# Shaping an antibody interface against Pdzd8

Target, from Drosophila melanogaster PDZ domain-containing protein 8 (Pdzd8): HQESLRRASALVSLNFVMQFLFHEFKNSNRVRKWFYRKLSIELDELISKTTTGKLLDKLTIKELELGDQFPDVKSLSVHNVELDKDEQRIENLDLLLDINYVGNFTTSIDADMVLGKKGSITLRVKQLSGMARLQFTRKPYTHWSISFLGDPELILDIESKYQGRQMQSNITNLISNQIRKAVRRKHTLPNYKLRYKP

Starting binder, an antibody Fv: VH: QVQLVQSGAEVKKPGASVKVSCKASGGTFSNYAIHWVRQAPGQGLEWIGYIIPFFGIANYNQKFKNRVTMTRDTSTSTAYMELSRLRSEDTAVYYCARGSYSYSGYEYFDYWGQGTTLTVSS VL: DIQMTQSPSSLSASVGDRVTITCKASQSVSYSGDSYMNWYQQKPGKAPKLLIYAASSLQSGVPSRFSGSGSGTDFTLTISPVQAEDFATYYCQQSYDDPYTFGAGTKLELK

Backbone model:
Amino acid sequence: HQESLRRASALVSLNFVMQFLFHEFKNSNRVRKWFYRKLSIELDELISKTTTGKLLDKLTIKELELGDQFPDVKSLSVHNVELDKDEQRIENLDLLLDINYVGNFTTSIDADMVLGKKGSITLRVKQLSGMARLQFTRKPYTHWSISFLGDPELILDIESKYQGRQMQSNITNLISNQIRKAVRRKHTLPNYKLRYKP
Amino acid sequence: QVQLVQSGAEVKKPGASVKVSCKASGGTFSNYAIHWVRQAPGQGLEWIGYIIPFFGIANYNQKFKNRVTMTRDTSTSTAYMELSRLRSEDTAVYYCARGSYSYSGYEYFDYWGQGTTLTVSS
Amino acid sequence: DIQMTQSPSSLSASVGDRVTITCKASQSVSYSGDSYMNWYQQKPGKAPKLLIYAASSLQSGVPSRFSGSGSGTDFTLTISPVQAEDFATYYCQQSYDDPYTFGAGTKLELK
Repeated sequence: HQESLRRASALVSLNFVMQFLFHEFKNSNRVRKWFYRKLSIELDELISKTTTGKLLDKLTIKELELGDQFPDVKSLSVHNVELDKDEQRIENLDLLLDINYVGNFTTSIDADMVLGKKGSITLRVKQLSGMARLQFTRKPYTHWSISFLGDPELILDIESKYQGRQMQSNITNLISNQIRKAVRRKHTLPNYKLRYKP
Repeated sequence: QVQLVQSGAEVKKPGASVKVSCKASGGTFSNYAIHWVRQAPGQGLEWIGYIIPFFGIANYNQKFKNRVTMTRDTSTSTAYMELSRLRSEDTAVYYCARGSYSYSGYEYFDYWGQGTTLTVSS
Repeated sequence: DIQMTQSPSSLSASVGDRVTITCKASQSVSYSGDSYMNWYQQKPGKAPKLLIYAASSLQSGVPSRFSGSGSGTDFTLTISPVQAEDFATYYCQQSYDDPYTFGAGTKLELK
């Protein structure tokens, strides 16, 4: 009973600190540029590697809002720790986190399509939950990475327009399902490279 | 009142190609995926792929990817499936079906064409 | 590919009987509480007809004597009571992942 209360208190403190840092830095130009760059890479991959890309001339991120909450950590455990030969610093750190996100991350993307047609999609993440693996390693170079161990719970609110008019719900539902399938097929999030200084 | 009407029966020799049409009426053509499913004599159902007429995007079962092409003509509300390099094993009834998506992302085939019989024989 | 195993392959029933058809997927076809399982009816010489979507949702125009249940890998279609027009072949189908796959079918015959 006392041990579980101490663990609960530590998690409350962690979540408080992370929410505080999130709100202090979410409007930072450096943080927003980092997310913009990561999303741009994913969009470029979509254009270059899919049949859908044949119909698209250009994708433009119109809006990127980080939302109102940082993911809540429901549990945290250390899966593995490796030290270097001299036992002076961490070579690998492997953490398991049970996370729940309801912060309404929002992005709007404009598509210039073939034949001068215009489309747009607004994506809002209503929920992202699951067991995540957060890894620090120095090999082959120093970085952090994060991925989900299984298919995360993902609830999206999607609005789509074509030529300025809202698309019918069946088309919007189809787009949502394709996004969910893409996430399931990767089953892990891309590795994130963390820089120590901007 | 949604109706899918397919082209008539085809008899082909091995190595030839076939193009089956599926004309939609009584609803919005562009907003629903058109799936193709086949059924060999005495056998079950096999999914071939789909096209999304609104975008003109097709996605194929890898089994058929090198031999199948799906297209559409939005002005006539017609989807097409072309299967090349035919073999006797391709003898089957080919159906088109409309894919509907619920708000929660469930996909189901709520309307089906009458089927097109393809016979591949030397 | 997700394999769909239906059982039985055939069964005989009389009008008024309760019948149960099962479908087992080789891996879960459920995600976030949603089950991507559909049931179709096919009579000889005719196209399949949708009965159940999302494991348990009854398609418009389908009689309430048809019901579906299950989650994860195990799903059931129940017909109670069986009517004369229900003698047909029944297929389960997953729409969870590409390629979409169907069970081999269950033929319901008049005893």

The site runs along a target helix from Asn170 to Arg185. Nearby lie Thr51, Thr52 and Leu55, also helical, and strand and loop residues including Met113, Asp151 through Leu154, Tyr162, Met167 and Gln168.

Binder residues carry H: for the heavy chain or L: for the light chain, and target residues have no prefix. Numbering is sequential along each chain, not by an antibody scheme. Every structure, gain, loss and tie here is computed rather than measured. Each variant is built on the running best and compared with it.

## The heavy-chain loops and CDR-L1

Would H:Phe54 to Leu, H:Phe55 to Trp, H:Ser102 to Thr and H:Tyr103 to Ser make the starting design's predicted binding worse or better?

Prediction: Far better. The starting design cannot be placed reliably on the target. Now H:Leu54 rests against Ile171, and H:Trp55 meets Leu55, Tyr162, Met167 and Ile171, a largely nonpolar patch that plausibly suits a broad indole ring. The H:Thr102 backbone hydrogen-bonds to Asn173, which H:Ser103 only grazes. All four mutations share the credit and enter the running best.

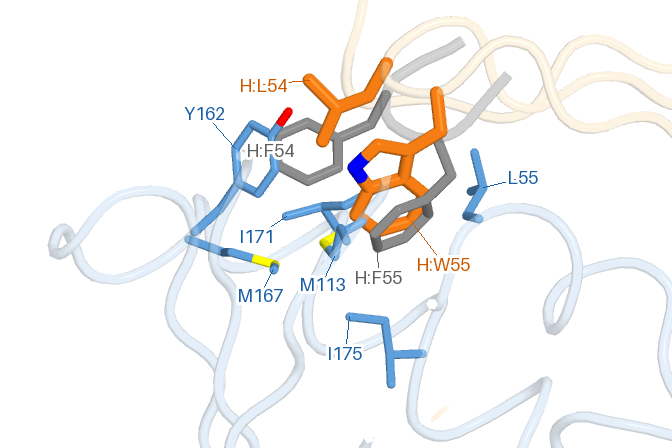
H:Phe55 to Trp and H:Phe54 to Leu, with old side chains gray, new ones orange, and target residues including Tyr162, Met167 and Ile171 blue. Here and below, any dashes link polar atoms that lie close in one sampled model; the text follows the consensus of the predictions, so the two can differ.

If the binder carried H:Ala33 to Val, H:Leu54 to Ile and L:Tyr31 to Phe, would its modelled binding get stronger?

Prediction: Yes, it would. H:Val33 packs against Leu174, which alanine scarcely reaches, and H:54 shifts from Ile171 to Tyr162. L:Phe31 stays with Asp151, Pro152 and Arg184 and adds Leu154, Arg180 and Val183. Fuller nonpolar packing may explain the joint gain. All three mutations carry forward.

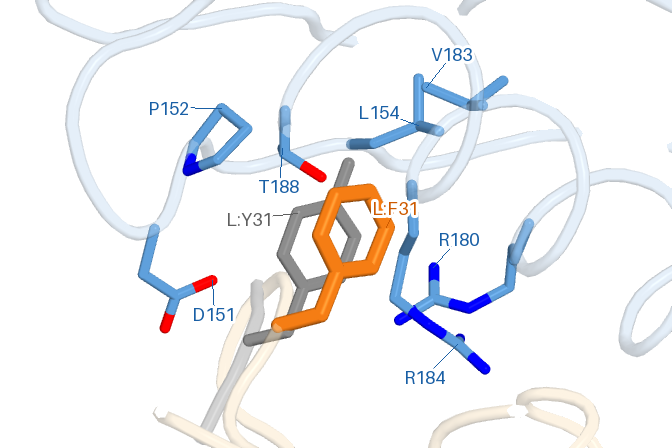
L:Tyr31 to Phe, with target Pro152, Leu154, Arg180, Val183 and Arg184.

Can you say whether H:Ile57 to Val hurts or helps predicted binding?

Prediction: Neither. The shorter branched side chain still reaches Leu55 and also meets Thr51, so isoleucine's extra carbon seems dispensable. The running best stands.

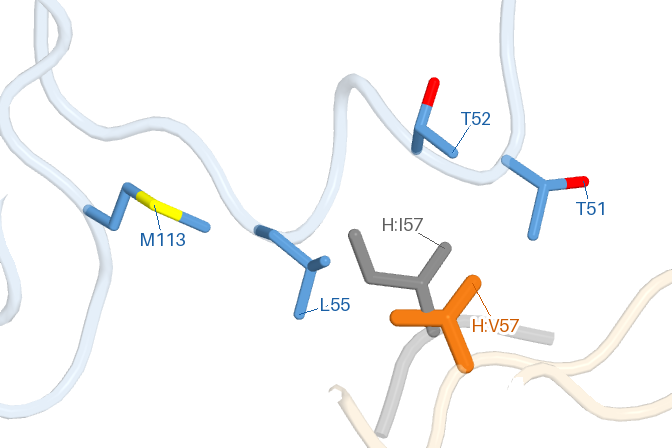
H:Ile57 to Val, with target Thr51, Thr52 and Leu55.

## CDR-H1 and the light-chain loops

Should the variant with H:Asn31 to Ser and L:Ser57 to Asn be considered a downgrade?

Prediction: No, essentially a lateral move. H:Ser31 replaces packing against Gln168 with a hydrogen bond and keeps the backbone bond to Asn170. Neither residue at L:57 engages the target consistently. The variant is set aside.

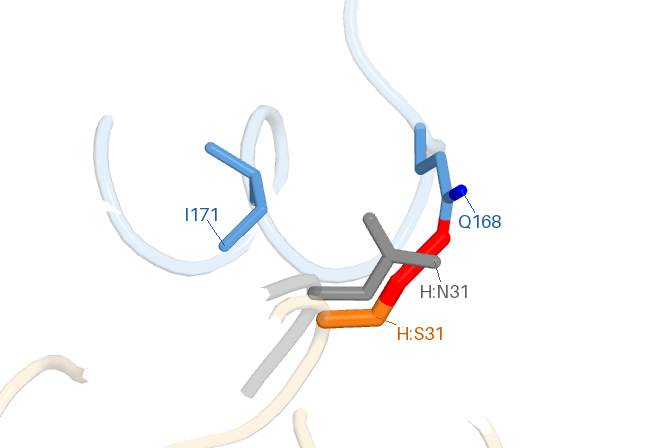
H:Asn31 to Ser, with target Gln168 and Ile171.

Do H:Asn31 to Ser and L:Phe31 to Trp leave computed affinity intact?

Prediction: Yes, it is about the same. H:Ser31 again bonds to Gln168. L:Trp31 gains a hydrogen bond to Thr188 but gives up Asp151 and Leu154, possibly an even trade. Neither mutation is kept.

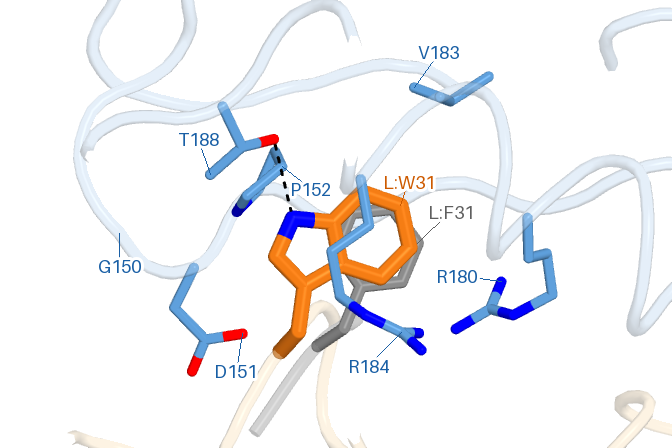
L:Phe31 to Trp, with target Pro152, Arg180, Val183, Arg184 and Thr188.

Would H:Asn31 to Ser with L:Ser30 to Arg make predicted binding worse or better?

Prediction: Slightly better. L:Ser30 only brushes Asp151, whereas the long, positive arginine forms a salt bridge with it. H:Ser31 behaves as before. Charge pairing is a plausible reason, though neither mutation is tested alone. Both join the running best.

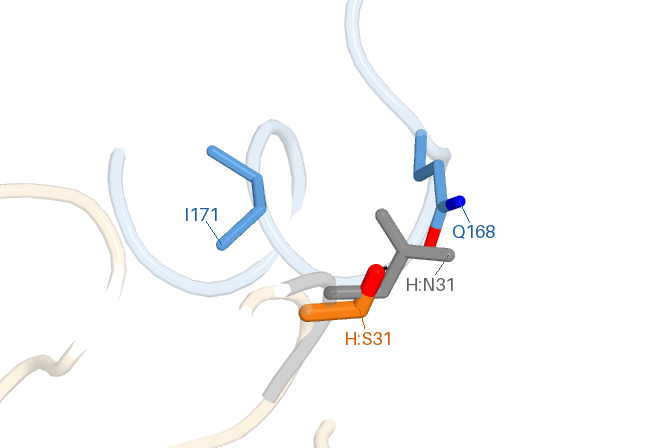
H:Asn31 to Ser, beside target Gln168 and Ile171.

## Around CDR-H2 and the interface rim

If the binder carried H:Ile57 to Gln and H:Tyr101 to His, would its modelled binding strengthen?

Prediction: No, it would stay about the same. H:Gln57 keeps contact with Thr52 and Leu55 and adds a hydrogen bond to Thr52. H:His101 covers Asn173, Leu174 and Asn177 as tyrosine does. It gains a backbone bond to Asn173 while H:Gly105 loses one to Asn177, so the changes may cancel. The running best is unchanged.

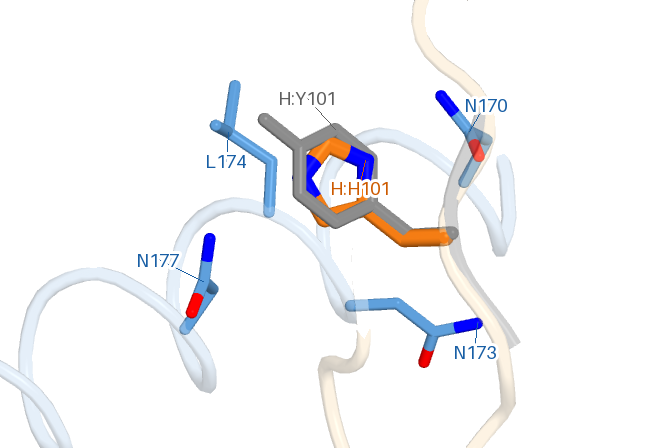
H:Tyr101 to His, with target Asn170, Asn173, Leu174 and Asn177.

Do H:Ile57 to Phe and H:Lys65 to Glu hurt or help expected binding?

Prediction: Neither. H:Phe57 adds Thr51 to isoleucine's contacts with Thr52 and Leu55, without evident benefit. The charge reversal at H:65 lies in the framework and makes no lasting target contact. Both are dropped.

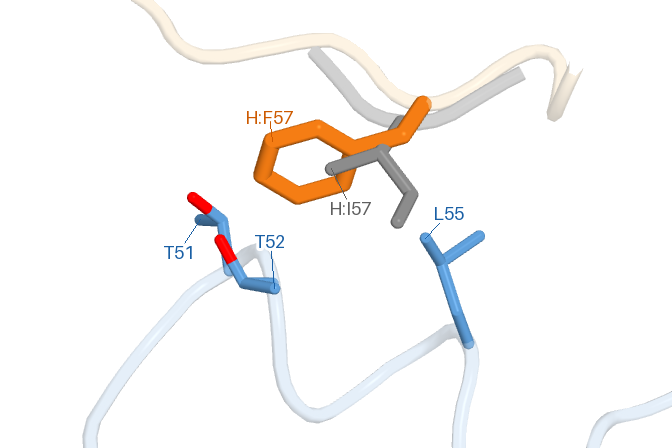
H:Ile57 to Phe, with target Thr51, Thr52 and Leu55.

Is the variant with H:Ser30 to Thr, H:Ile54 to Met and H:Ile57 to Phe a downgrade from the running best?

Prediction: No, a sideways step. Flexible H:Met54 lies against Tyr162 and Ile171, where isoleucine in the running best only skims Ile171. H:Phe57 again adds Thr51, and H:30 remains marginal. H:Ser31 loses its bond to Gln168, perhaps offsetting the extra packing. Nothing carries forward.

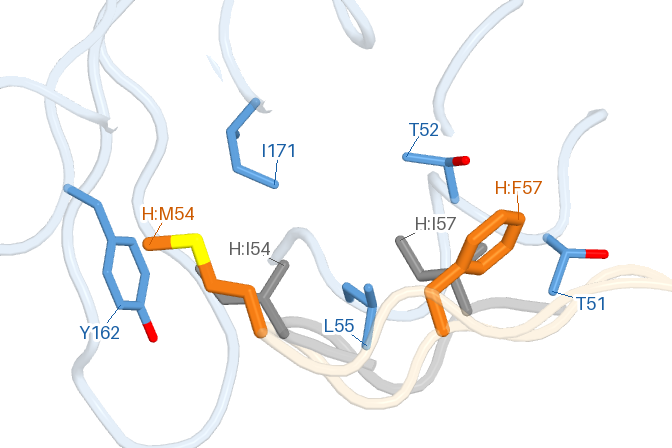
H:Ile57 to Phe and H:Ile54 to Met, with target Thr51, Thr52, Leu55, Tyr162 and Ile171.

Does L:Gln27 to Glu leave predicted affinity intact?

Prediction: Yes, essentially unchanged. Neither side chain holds a target contact, so the new negative charge apparently has no partner. The running best keeps glutamine.

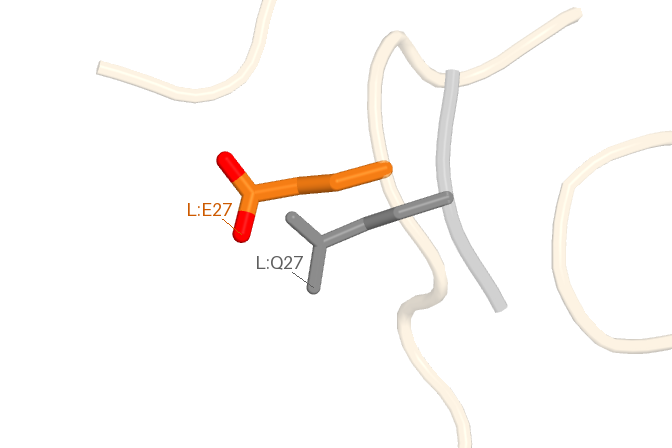
L:Gln27 to Glu, with no target residue near enough to draw.

Would H:Ser30 to Thr, H:Ile57 to Val and H:Ala58 to Pro make computed binding worse or better?

Prediction: Slightly better, though the contacts do little to explain it. H:Thr30 still grazes Ile171, H:Val57 keeps Thr52 and Leu55, and H:Pro58 just reaches Thr51. Proline restricts the backbone and might steady CDR-H2, but its effect is not isolated. All three enter the running best.

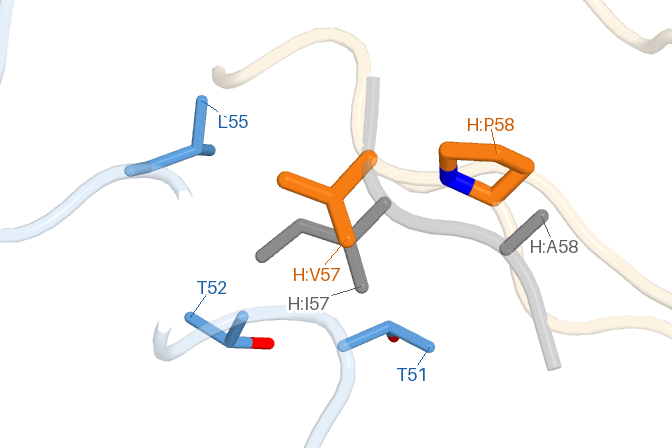
H:Ile57 to Val and H:Ala58 to Pro, with target Thr51, Thr52 and Leu55.

With H:Gly27 to Tyr, H:Lys65 to Glu and L:Gln27 to Glu, would modelled binding get stronger?

Prediction: No, it would hardly move. None of these positions engages the target steadily before or after, which probably explains why added bulk and charge matter so little. The variant is not adopted.

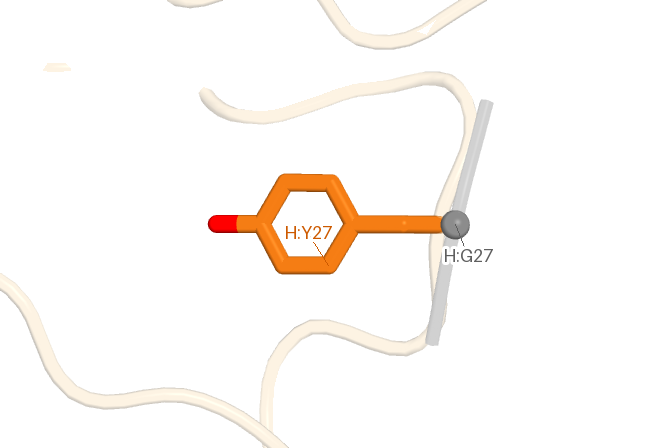
H:Gly27 to Tyr, with no target residue close enough to show.

## CDR-H1, CDR-L1 and CDR-L3 along the helix

Can you say whether H:Ser31 to Leu, L:Tyr96 to Glu and L:Asp97 to Gln hurt or help predicted binding?

Prediction: They hurt, by a large margin. H:Leu31 contacts Gln168 and Ile171 but loses the backbone bond to Asn170. L:Glu96 exchanges a backbone bond to Arg184 for a salt bridge, and neutral L:Gln97 gives up the bridge to Arg185. H:Ile54 and H:Trp55 also lose Tyr162. The new charge pair apparently cannot offset these losses, and no single mutation can be blamed. All are discarded.

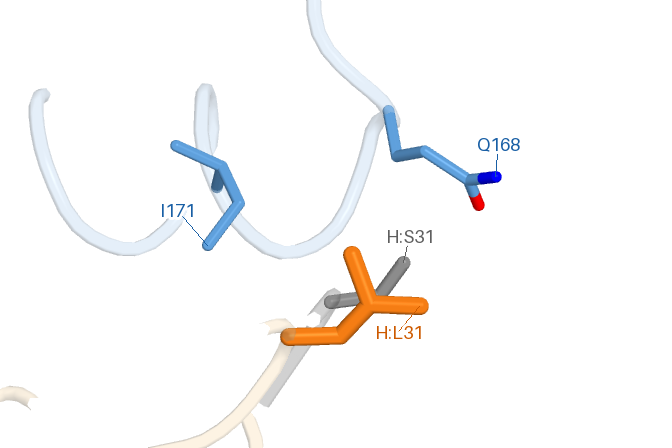
H:Ser31 to Leu, with target Gln168 and Ile171.

Should the variant with H:Thr30 to Ser, H:Val57 to Ile and L:Phe31 to Tyr count as a downgrade?

Prediction: Yes, a downgrade. Both heavy-chain positions keep their contacts. L:Tyr31 loses Leu154 and Val183 while gaining Thr188, and L:Asp34 gains a salt bridge to Arg180. A hydroxyl may suit those nonpolar neighbours poorly, but three simultaneous reversions leave the cause uncertain. The running best stands.

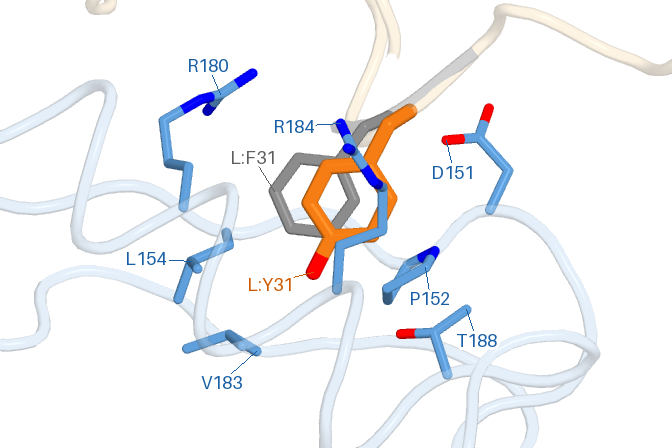
L:Phe31 to Tyr, with target Pro152, Leu154, Val183, Arg184 and Thr188.

Does L:Asp97 to Gln alone leave computed affinity intact?

Prediction: Yes, it is about the same, although both L:97 and L:Asp98 lose their salt bridges to Arg185. Such pairs may add little when water competes for the charges. This suggests that the earlier large drop involves H:Leu31, L:Glu96 or the combination of mutations. Aspartate stays.

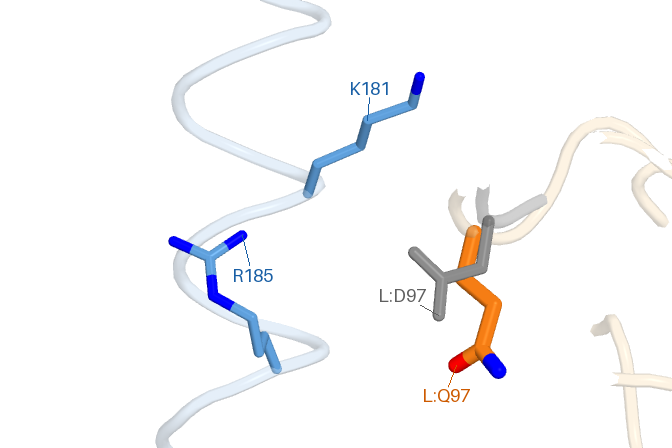
L:Asp97 to Gln, with target Lys181 and Arg185.

## The whole interface

The overall best design is: VH: QVQLVQSGAEVKKPGASVKVSCKASGGTFTSYVIHWVRQAPGQGLEWIGYIIPIWGVPNYNQKFKNRVTMTRDTSTSTAYMELSRLRSEDTAVYYCARGSYTSSGYEYFDYWGQGTTLTVSS VL: DIQMTQSPSSLSASVGDRVTITCKASQSVRFSGDSYMNWYQQKPGKAPKLLIYAASSLQSGVPSRFSGSGSGTDFTLTISPVQAEDFATYYCQQSYDDPYTFGAGTKLELK

It differs from the start by H:Thr30, H:Ser31, H:Val33, H:Ile54, H:Trp55, H:Val57, H:Pro58, H:Thr102, H:Ser103, L:Arg30 and L:Phe31. Its predicted binding is far better, and its modelled interface carries moderate confidence.

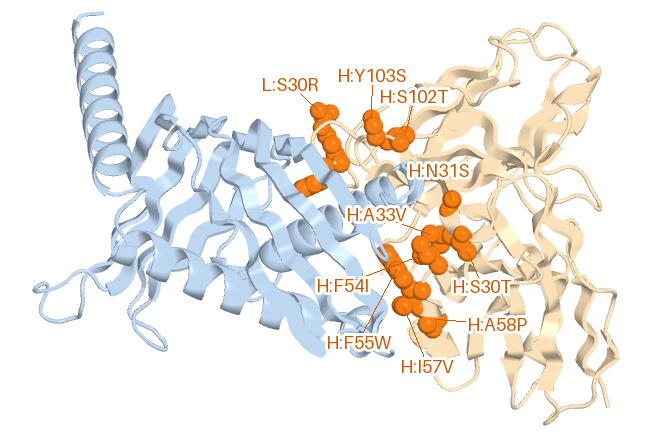
The final complex, with the target pale blue, the binder pale orange and side chains that differ from the start as orange spheres.

The predictions favor nonpolar packing in two regions. In one, a large aromatic at H:55 spans Met113, Tyr162, Met167, Ile171 and Ile175, with aliphatic side chains at H:33 and H:54 against Leu174 and Tyr162. In the other, phenylalanine at L:31 meets Pro152, Leu154 and Val183, with tryptophan a tolerated substitute.

Around these, the favored designs place a positive side chain at L:30 beside Asp151, a small polar one at H:31 and tyrosine at L:96 against Arg184. Backbone hydrogen bonds tie CDR-H3 to the helix.

The predictions argue against combining H:Leu31, L:Glu96 and L:Gln97 and, tentatively, against tyrosine at L:31. They offer little reward for extra bulk at H:57, salt bridges to Arg185 or new charges at positions that do not contact the target.